The target was a macrophage migration inhibitory factor family protein from Bacillota.

Target sequence: MPQIIIKGMKKQDIKTISKGLVDELQQIIGCPRDYFTIEAVESAFILDGEEVAGTPFVQVNWFDRGQEVQDKAAMAIDECIRRVGYPQIDVFFLVLEESKYYENGKHY

Starting antibody Fv, with heavy (HC) and light (LC) chains each numbered sequentially: VH: QVQLVQSGAEVKKPGASVKVSCKASGYTFTDADMHWVRQAPGQGLEWMGYISGPRGYTSYHQNFKDRVTMTRDTSISTAYMELSRLRSDDTAVYYCARPGPEDIWTPLMAIWGQGTTVTVSS VL: DIVMSQSPSSLSASVGDRVTITCKSSQSLSGEYAVYILLAWYQQKPGKSPKLLIYWADTLESGVPDRFSGSGSGTDFTLTISSLQPEDFATYYCQQLFTGYTFGQGTKLEIK

Predicted complex (target, then binder):
Amino acid sequence: MPQIIIKGMKKQDIKTISKGLVDELQQIIGCPRDYFTIEAVESAFILDGEEVAGTPFVQVNWFDRGQEVQDKAAMAIDECIRRVGYPQIDVFFLVLEESKYYENGKHY
Amino acid sequence: QVQLVQSGAEVKKPGASVKVSCKASGYTFTDADMHWVRQAPGQGLEWMGYISGPRGYTSYHQNFKDRVTMTRDTSISTAYMELSRLRSDDTAVYYCARPGPEDIWTPLMAIWGQGTTVTVSS
Amino acid sequence: DIVMSQSPSSLSASVGDRVTITCKSSQSLSGEYAVYILLAWYQQKPGKSPKLLIYWADTLESGVPDRFSGSGSGTDFTLTISSLQPEDFATYYCQQLFTGYTFGQGTKLEIK
Repeated sequence: MPQIIIKGMKKQDIKTISKGLVDELQQIIGCPRDYFTIEAVESAFILDGEEVAGTPFVQVNWFDRGQEVQDKAAMAIDECIRRVGYPQIDVFFLVLEESKYYENGKHY
Repeated sequence: QVQLVQSGAEVKKPGASVKVSCKASGYTFTDADMHWVRQAPGQGLEWMGYISGPRGYTSYHQNFKDRVTMTRDTSISTAYMELSRLRSDDTAVYYCARPGPEDIWTPLMAIWGQGTTVTVSS
Repeated sequence: DIVMSQSPSSLSASVGDRVTITCKSSQSLSGEYAVYILLAWYQQKPGKSPKLLIYWADTLESGVPDRFSGSGSGTDFTLTISSLQPEDFATYYCQQLFTGYTFGQGTKLEIK
């Protein structure tokens, strides 16, 4: 159930990496391919009243698979994004709790 | 104990449809995906697709995508596989299967139904 | 689809023999950062449902005797039975769990 939310990146670049990224993450996390979602979010970065250039910020919402899996997933995301020309990349993991995640009105 | 009990054998004519049921017990039905696999006489295993336990979404193998429908009735803990426009080479044993209780996220087929024989003959 | 090719298609062996069955995938099931090699092995006896033996290429399913072992990575995978028992004659299948979930064609193991 990994949800991958990407800010600060061009939509076309996300499309370019998406298949290869899911190929790698499937082998790291072990879920079926269709459990992965990628959302490209348009955003503006503000510093001291001015719009500034952003950097890729990737949030991964997931049911925890432990630190080793998390580290490898973070490295795969970083390398995929770096290959399309982004030199600074932030990756953040948010652990979902089954009892707090509802799908069609029912939690896990 | 986790159990999957399938509906009984069926005999169909070419062009008909068949709907096989798989009744689950011993777990919260929506916690696990349900896979369908078939086996023609004397042949190997062929994965057909699955219906997601949590979401109810379906994913079908390319070979069955236009003829198969997988559904469920969560009120009676039952999954269904319907195959339409039957041909004689659809004669097979049809199985439902699910991941084990230890790792429901990985598509491991750890628990299997007893199988349902479907015979398609003119 | 990922094609899974098993070898041999059938074999005969005696109780106590070491038996090796191979499975080859048409594309790699492991990458640089892979944690899970998405390959499973099943045993099926006549008239029975398949039984999961090994998952993630080398992990034994609970309750499976330790004479069964799996190995391999990339495209080449092996199921080994270290000392064949009478209850081990069956058909064995590999399955890739990456995409399309295809099975190998099976290997029939007969006891002499």

All structures and binding effects described here were predicted by computation, and none was measured.

## Step 1: LC position 101

Predicted affinity went down with the swap of Y to Q at LC position 101. The tyrosine had only grazed target P32, and the variant could not be placed reliably on the target, so the contacts did not explain the loss. The starting design remained the parent sequence.

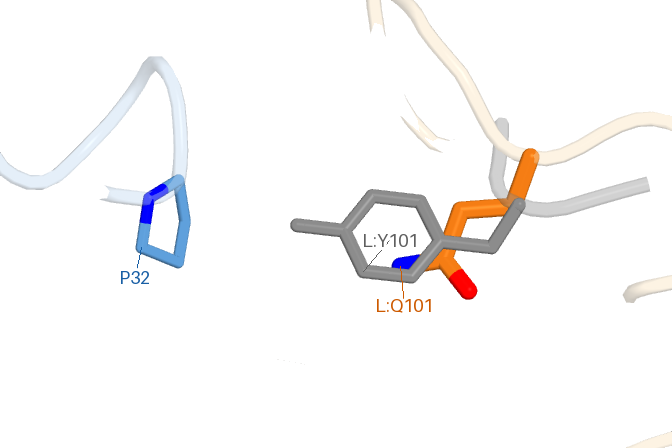
The Y to Q swap at LC position 101 beside target P32, with the old side chain gray, the new one orange and the target blue. Here and below, any dashes link polar atoms that lie close in one sampled model; the text follows the consensus of the predictions, so the two can differ.

## Step 2: LC position 35

With V to F at LC position 35, the variant was modelled to bind less strongly than the parent sequence. The valine had nestled against target I28, V69 and K72 and shared a backbone hydrogen bond with Q27. The variant gave no dependable structure, but the ring may have been too bulky for that space. Valine was retained.

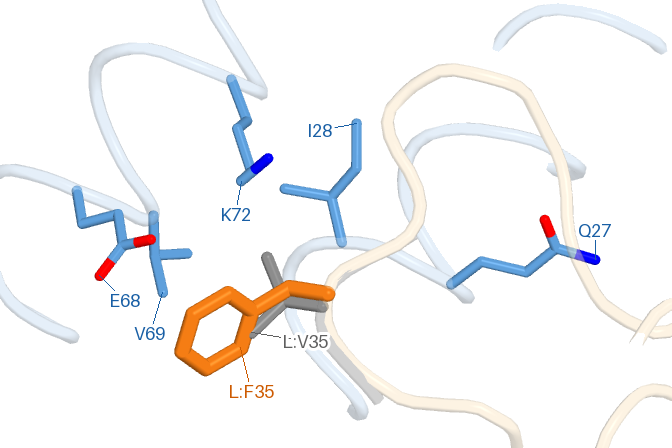
The V to F swap at LC position 35 with target Q27, I28, E68, V69 and K72.

## Step 3: HC position 53

Given G to K at HC position 53, the variant was expected to far surpass the parent sequence in binding. Glycine had made no lasting contact, whereas lysine lay against target Y108. HC P54 moved its contact from target Y108 to Y35, and HC R55 gained hydrogen bonds to the backbone of target D34 and Y35. The long aliphatic stem of lysine suits an aromatic surface, and the benefit probably reflected both this contact and a better seated loop. The swap was carried forward.

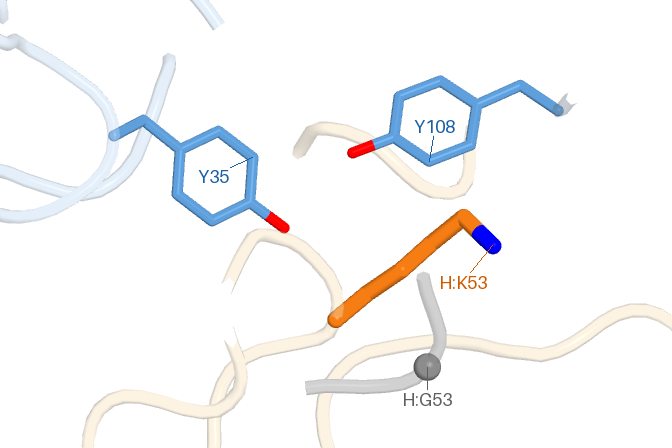
The G to K swap at HC position 53 with target Y35 and Y108.

## Step 4: LC position 30

After S to F at LC position 30, the binder's predicted hold on the target was essentially unchanged. Both residues merely brushed target Q27, although LC A34 gained a contact with it. The larger side chain apparently found little surface to cover, and serine stayed.

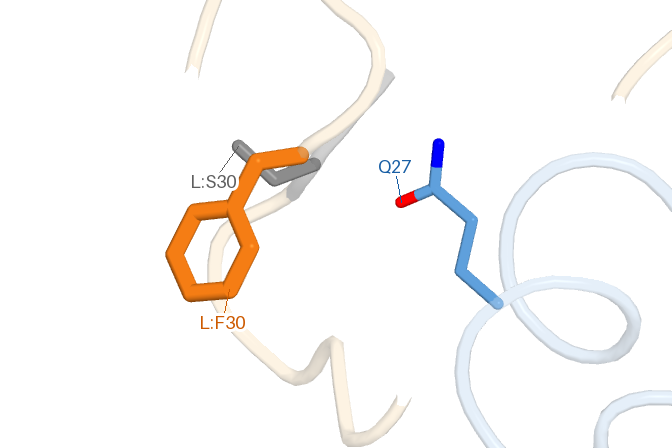
The S to F swap at LC position 30 beside target Q27.

## Step 5: HC position 105

Computed affinity stayed about the same for W to L at HC position 105. Tryptophan had contacted target Y35, F63 and Y108 and formed a hydrogen bond with E98. Leucine kept only Y35 and F63, suggesting that a smaller hydrophobic residue could serve here. The swap was not adopted.

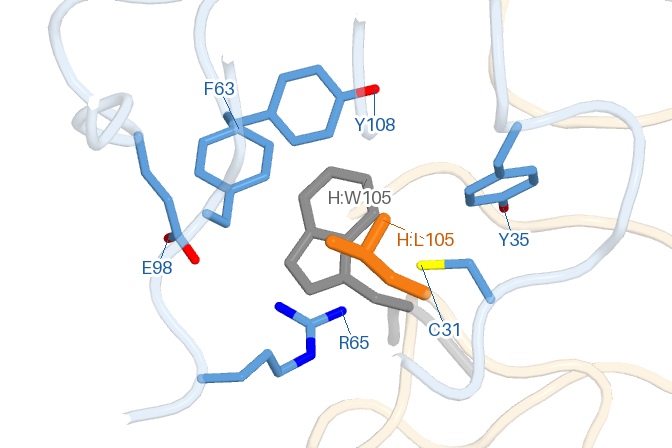
The W to L swap at HC position 105 with target residues including Y35, F63, E98 and Y108.

## Step 6: HC position 103

With D to S at HC position 103, the variant was predicted to bind about as strongly as the parent sequence. The salt bridge to target R65 disappeared and serine found no stable partner, while LC Y36 gained contact with target Q27. The bridge may have contributed little overall, as often happens when charges give up water to pair. Aspartate remained.

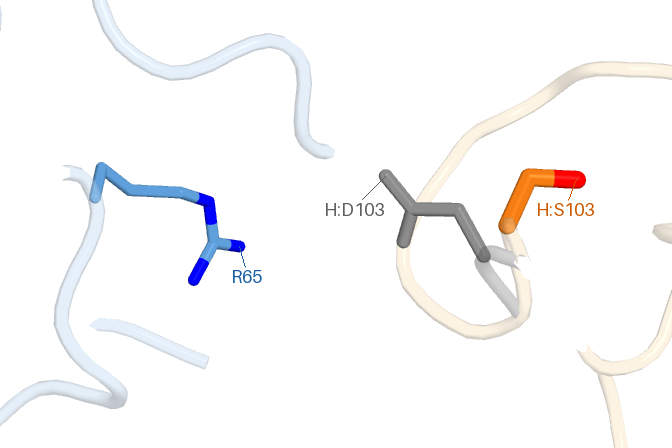
The D to S swap at HC position 103 beside target R65.

## Step 7: LC position 32

Given E to K at LC position 32, the variant was expected to surpass the parent sequence in binding. Glutamate had sat close to the similarly negative target E79, whereas lysine formed a salt bridge with it. Turning repulsion into attraction was the likely source of the gain, and LC K32 joined HC K53 in the parent sequence.

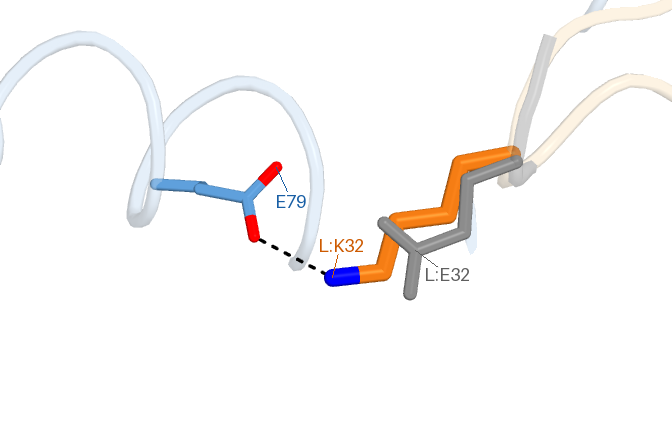
The E to K swap at LC position 32 beside target E79.

## Step 8: HC position 55

After R to V at HC position 55, the binder's modelled hold was weaker. Arginine had rested on target M1 and donated hydrogen bonds to the backbone of D34 and Y35, while its own backbone bonded to target E103. Valine scarcely reached E103, and its short, nonpolar side chain could not supply hydrogen bonds. Their loss probably outweighed a new contact between HC Y57 and target D34. Arginine was kept.

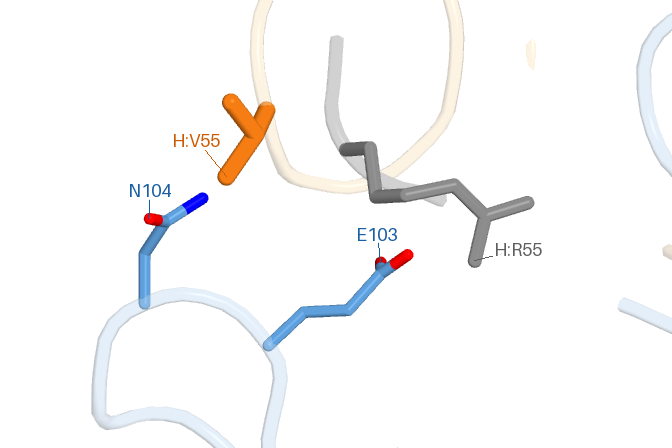
The R to V swap at HC position 55 near target E103 and N104, with the old binder superimposed on the new pose.

## Step 9: LC position 36

Predicted affinity fell with Y to N at LC position 36. Both residues shared a backbone hydrogen bond with target Q27, but asparagine exchanged the ring's packing against I28, I29 and G30 for a hydrogen bond to the I28 backbone. A small polar amide seemed poorly suited to this largely nonpolar patch, and the swap was set aside.

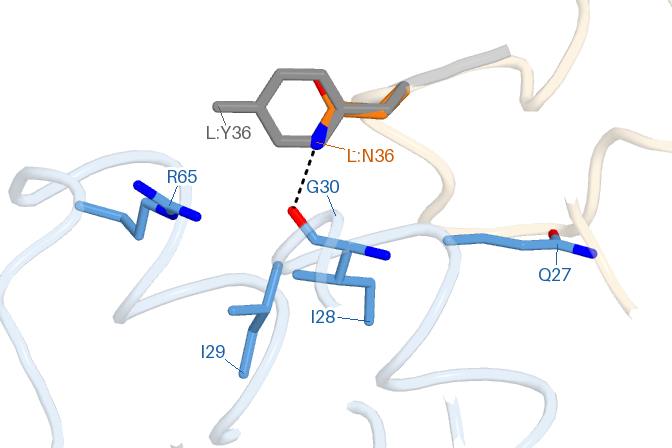
The Y to N swap at LC position 36 with target Q27, I28, I29, G30 and R65.

## Step 10: LC position 36 again

With Y to L at LC position 36, the variant was computed to bind about as strongly as the parent sequence. Leucine kept the backbone bond to target Q27 but also lost the ring's packing, while LC Y33 gained contact with target K72. Set beside asparagine, this suggested that hydrophobic character mattered more than the ring's particular contacts. Tyrosine stayed in place.

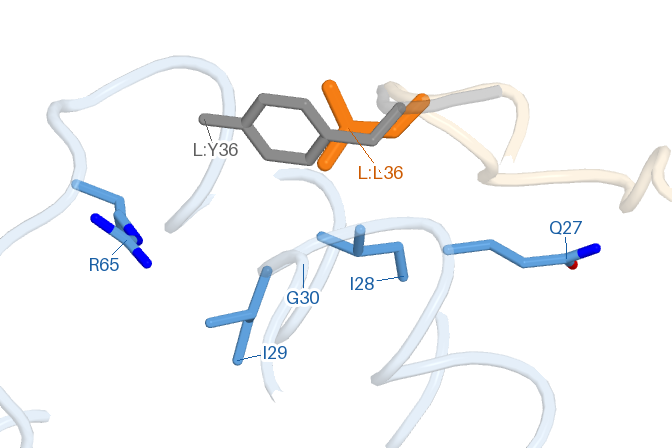
The Y to L swap at LC position 36 with target Q27, I28, I29, G30 and R65.

## Step 11: HC position 52

Given S to L at HC position 52, the variant was expected to outdo the parent sequence in binding. Serine had only skimmed target Y35, whereas leucine pressed against both D34 and Y35. Elsewhere, HC Y57 met target D34, HC P107 met target C31, and the HC W105 backbone formed a hydrogen bond with target R65. Leucine plausibly filled a gap and helped the neighbouring loops settle. It entered the parent sequence.

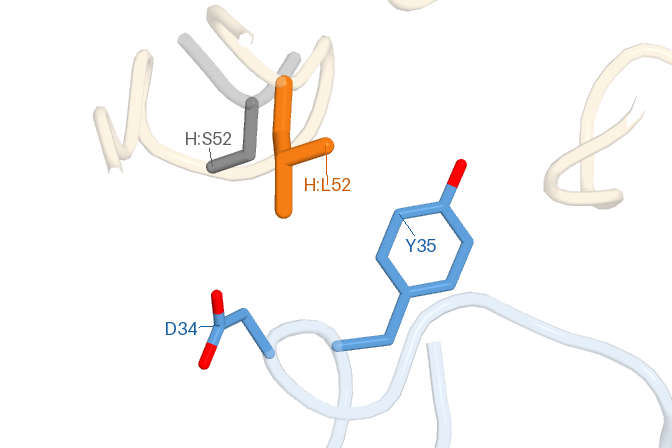
The S to L swap at HC position 52 with target D34 and Y35.

## Step 12: LC position 33

After Y to L at LC position 33, the predicted hold on the target weakened. Leucine preserved contact with target I28, M75 and A76 but lost the packing and hydrogen bond with E79. The salt bridge from LC K32 to E79 also vanished, as did the bond from the HC W105 backbone to target R65. Tyrosine, which was retained, appeared to help by covering a nonpolar surface while engaging E79 through its hydroxyl.

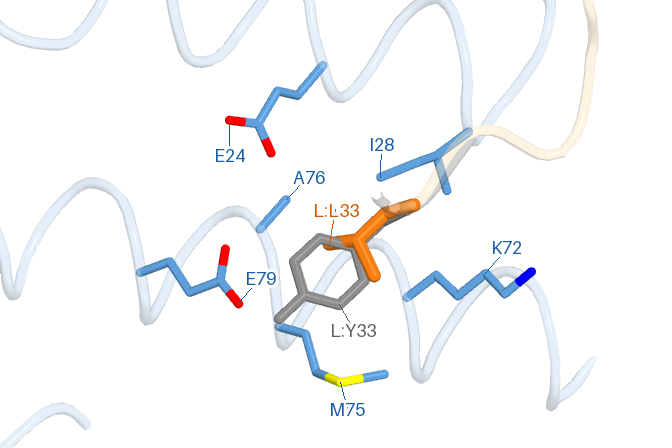
The Y to L swap at LC position 33 with target residues including I28, M75, A76 and E79.

## Step 13: LC position 99

Modelled affinity remained much the same for T to S at LC position 99. Each residue made only marginal contact with target R33, and LC F98 lost its packing against target Q26. The threonine methyl group seemed dispensable, but the swap was not taken forward.

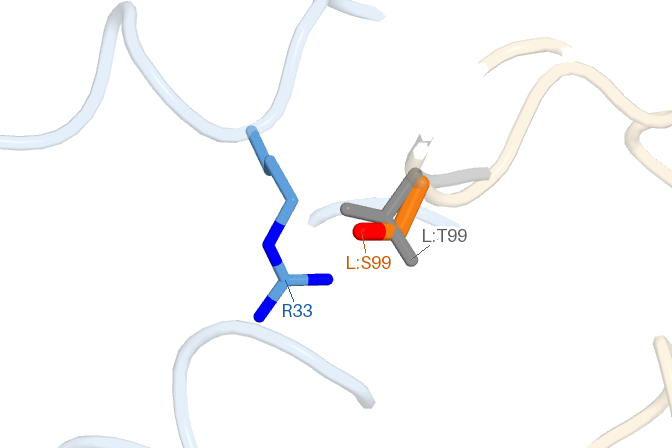
The T to S swap at LC position 99 beside target R33.

## Step 14: LC position 99 again

With T to L at LC position 99, the variant was predicted to bind roughly as well as the parent sequence. Leucine leaned on target R33, which threonine had hardly reached, and the LC F98 backbone gained a hydrogen bond to that residue. The contacts did not reveal why these additions brought no advantage. Threonine remained.

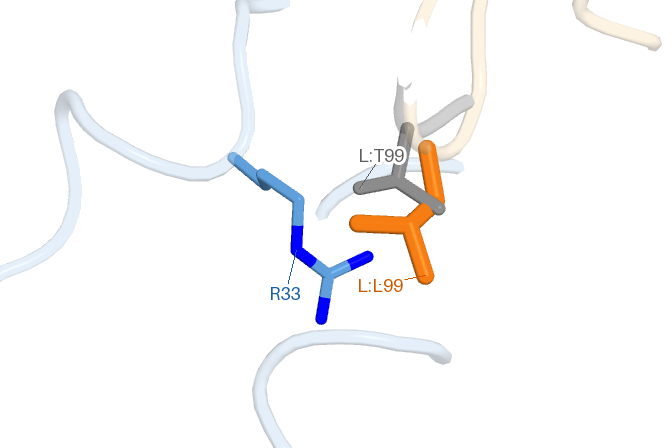
The T to L swap at LC position 99 beside target R33.

## Step 15: HC position 103 again

Given D to W at HC position 103, the variant was expected to roughly equal the parent sequence in binding. The salt bridge to target R65 was lost, and the new ring made no persistent contact. HC W105 gave up target Y35, F63 and its backbone bond to R65, instead lying against C31 and R65 and bonding to the I29 backbone. As with serine, the bridge appeared expendable. The parent sequence was left unchanged.

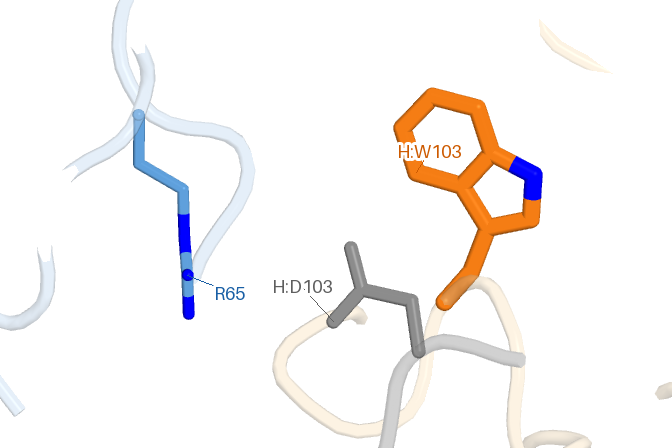
The D to W swap at HC position 103 beside target R65.

## The resulting design

The best design combined G to K at HC position 53, E to K at LC position 32 and S to L at HC position 52. It was predicted to bind far better than the starting antibody.

Final sequence: VH: QVQLVQSGAEVKKPGASVKVSCKASGYTFTDADMHWVRQAPGQGLEWMGYILKPRGYTSYHQNFKDRVTMTRDTSISTAYMELSRLRSDDTAVYYCARPGPEDIWTPLMAIWGQGTTVTVSS VL: DIVMSQSPSSLSASVGDRVTITCKSSQSLSGKYAVYILLAWYQQKPGKSPKLLIYWADTLESGVPDRFSGSGSGTDFTLTISSLQPEDFATYYCQQLFTGYTFGQGTKLEIK

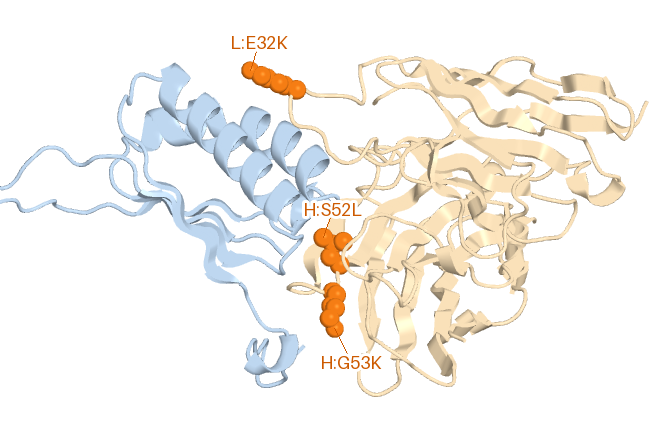
The whole final complex, with the target pale blue, the binder pale orange and side chains that differ from the start as orange spheres.

The predictions favored a binder that engaged two target surfaces. Around target Q27, I28 and E79, they preferred a positive charge at LC 32, tyrosine at LC 33, compact valine at LC 35 and tyrosine or leucine at LC 36, supported by backbone hydrogen bonds to Q27. Around target D34, Y35 and Y108, they preferred hydrophobic bulk at HC 52, the long lysine side chain at HC 53 and a hydrogen-bonding arginine at HC 55.

LC 30, LC 99, HC 103 and HC 105 tolerated the swaps tried without benefiting from them. The predictions argued against a negative charge facing target E79, leucine at LC 33, a bulky ring at LC 35, a small polar residue at LC 36, glutamine at LC 101 and a short nonpolar side chain at HC 55.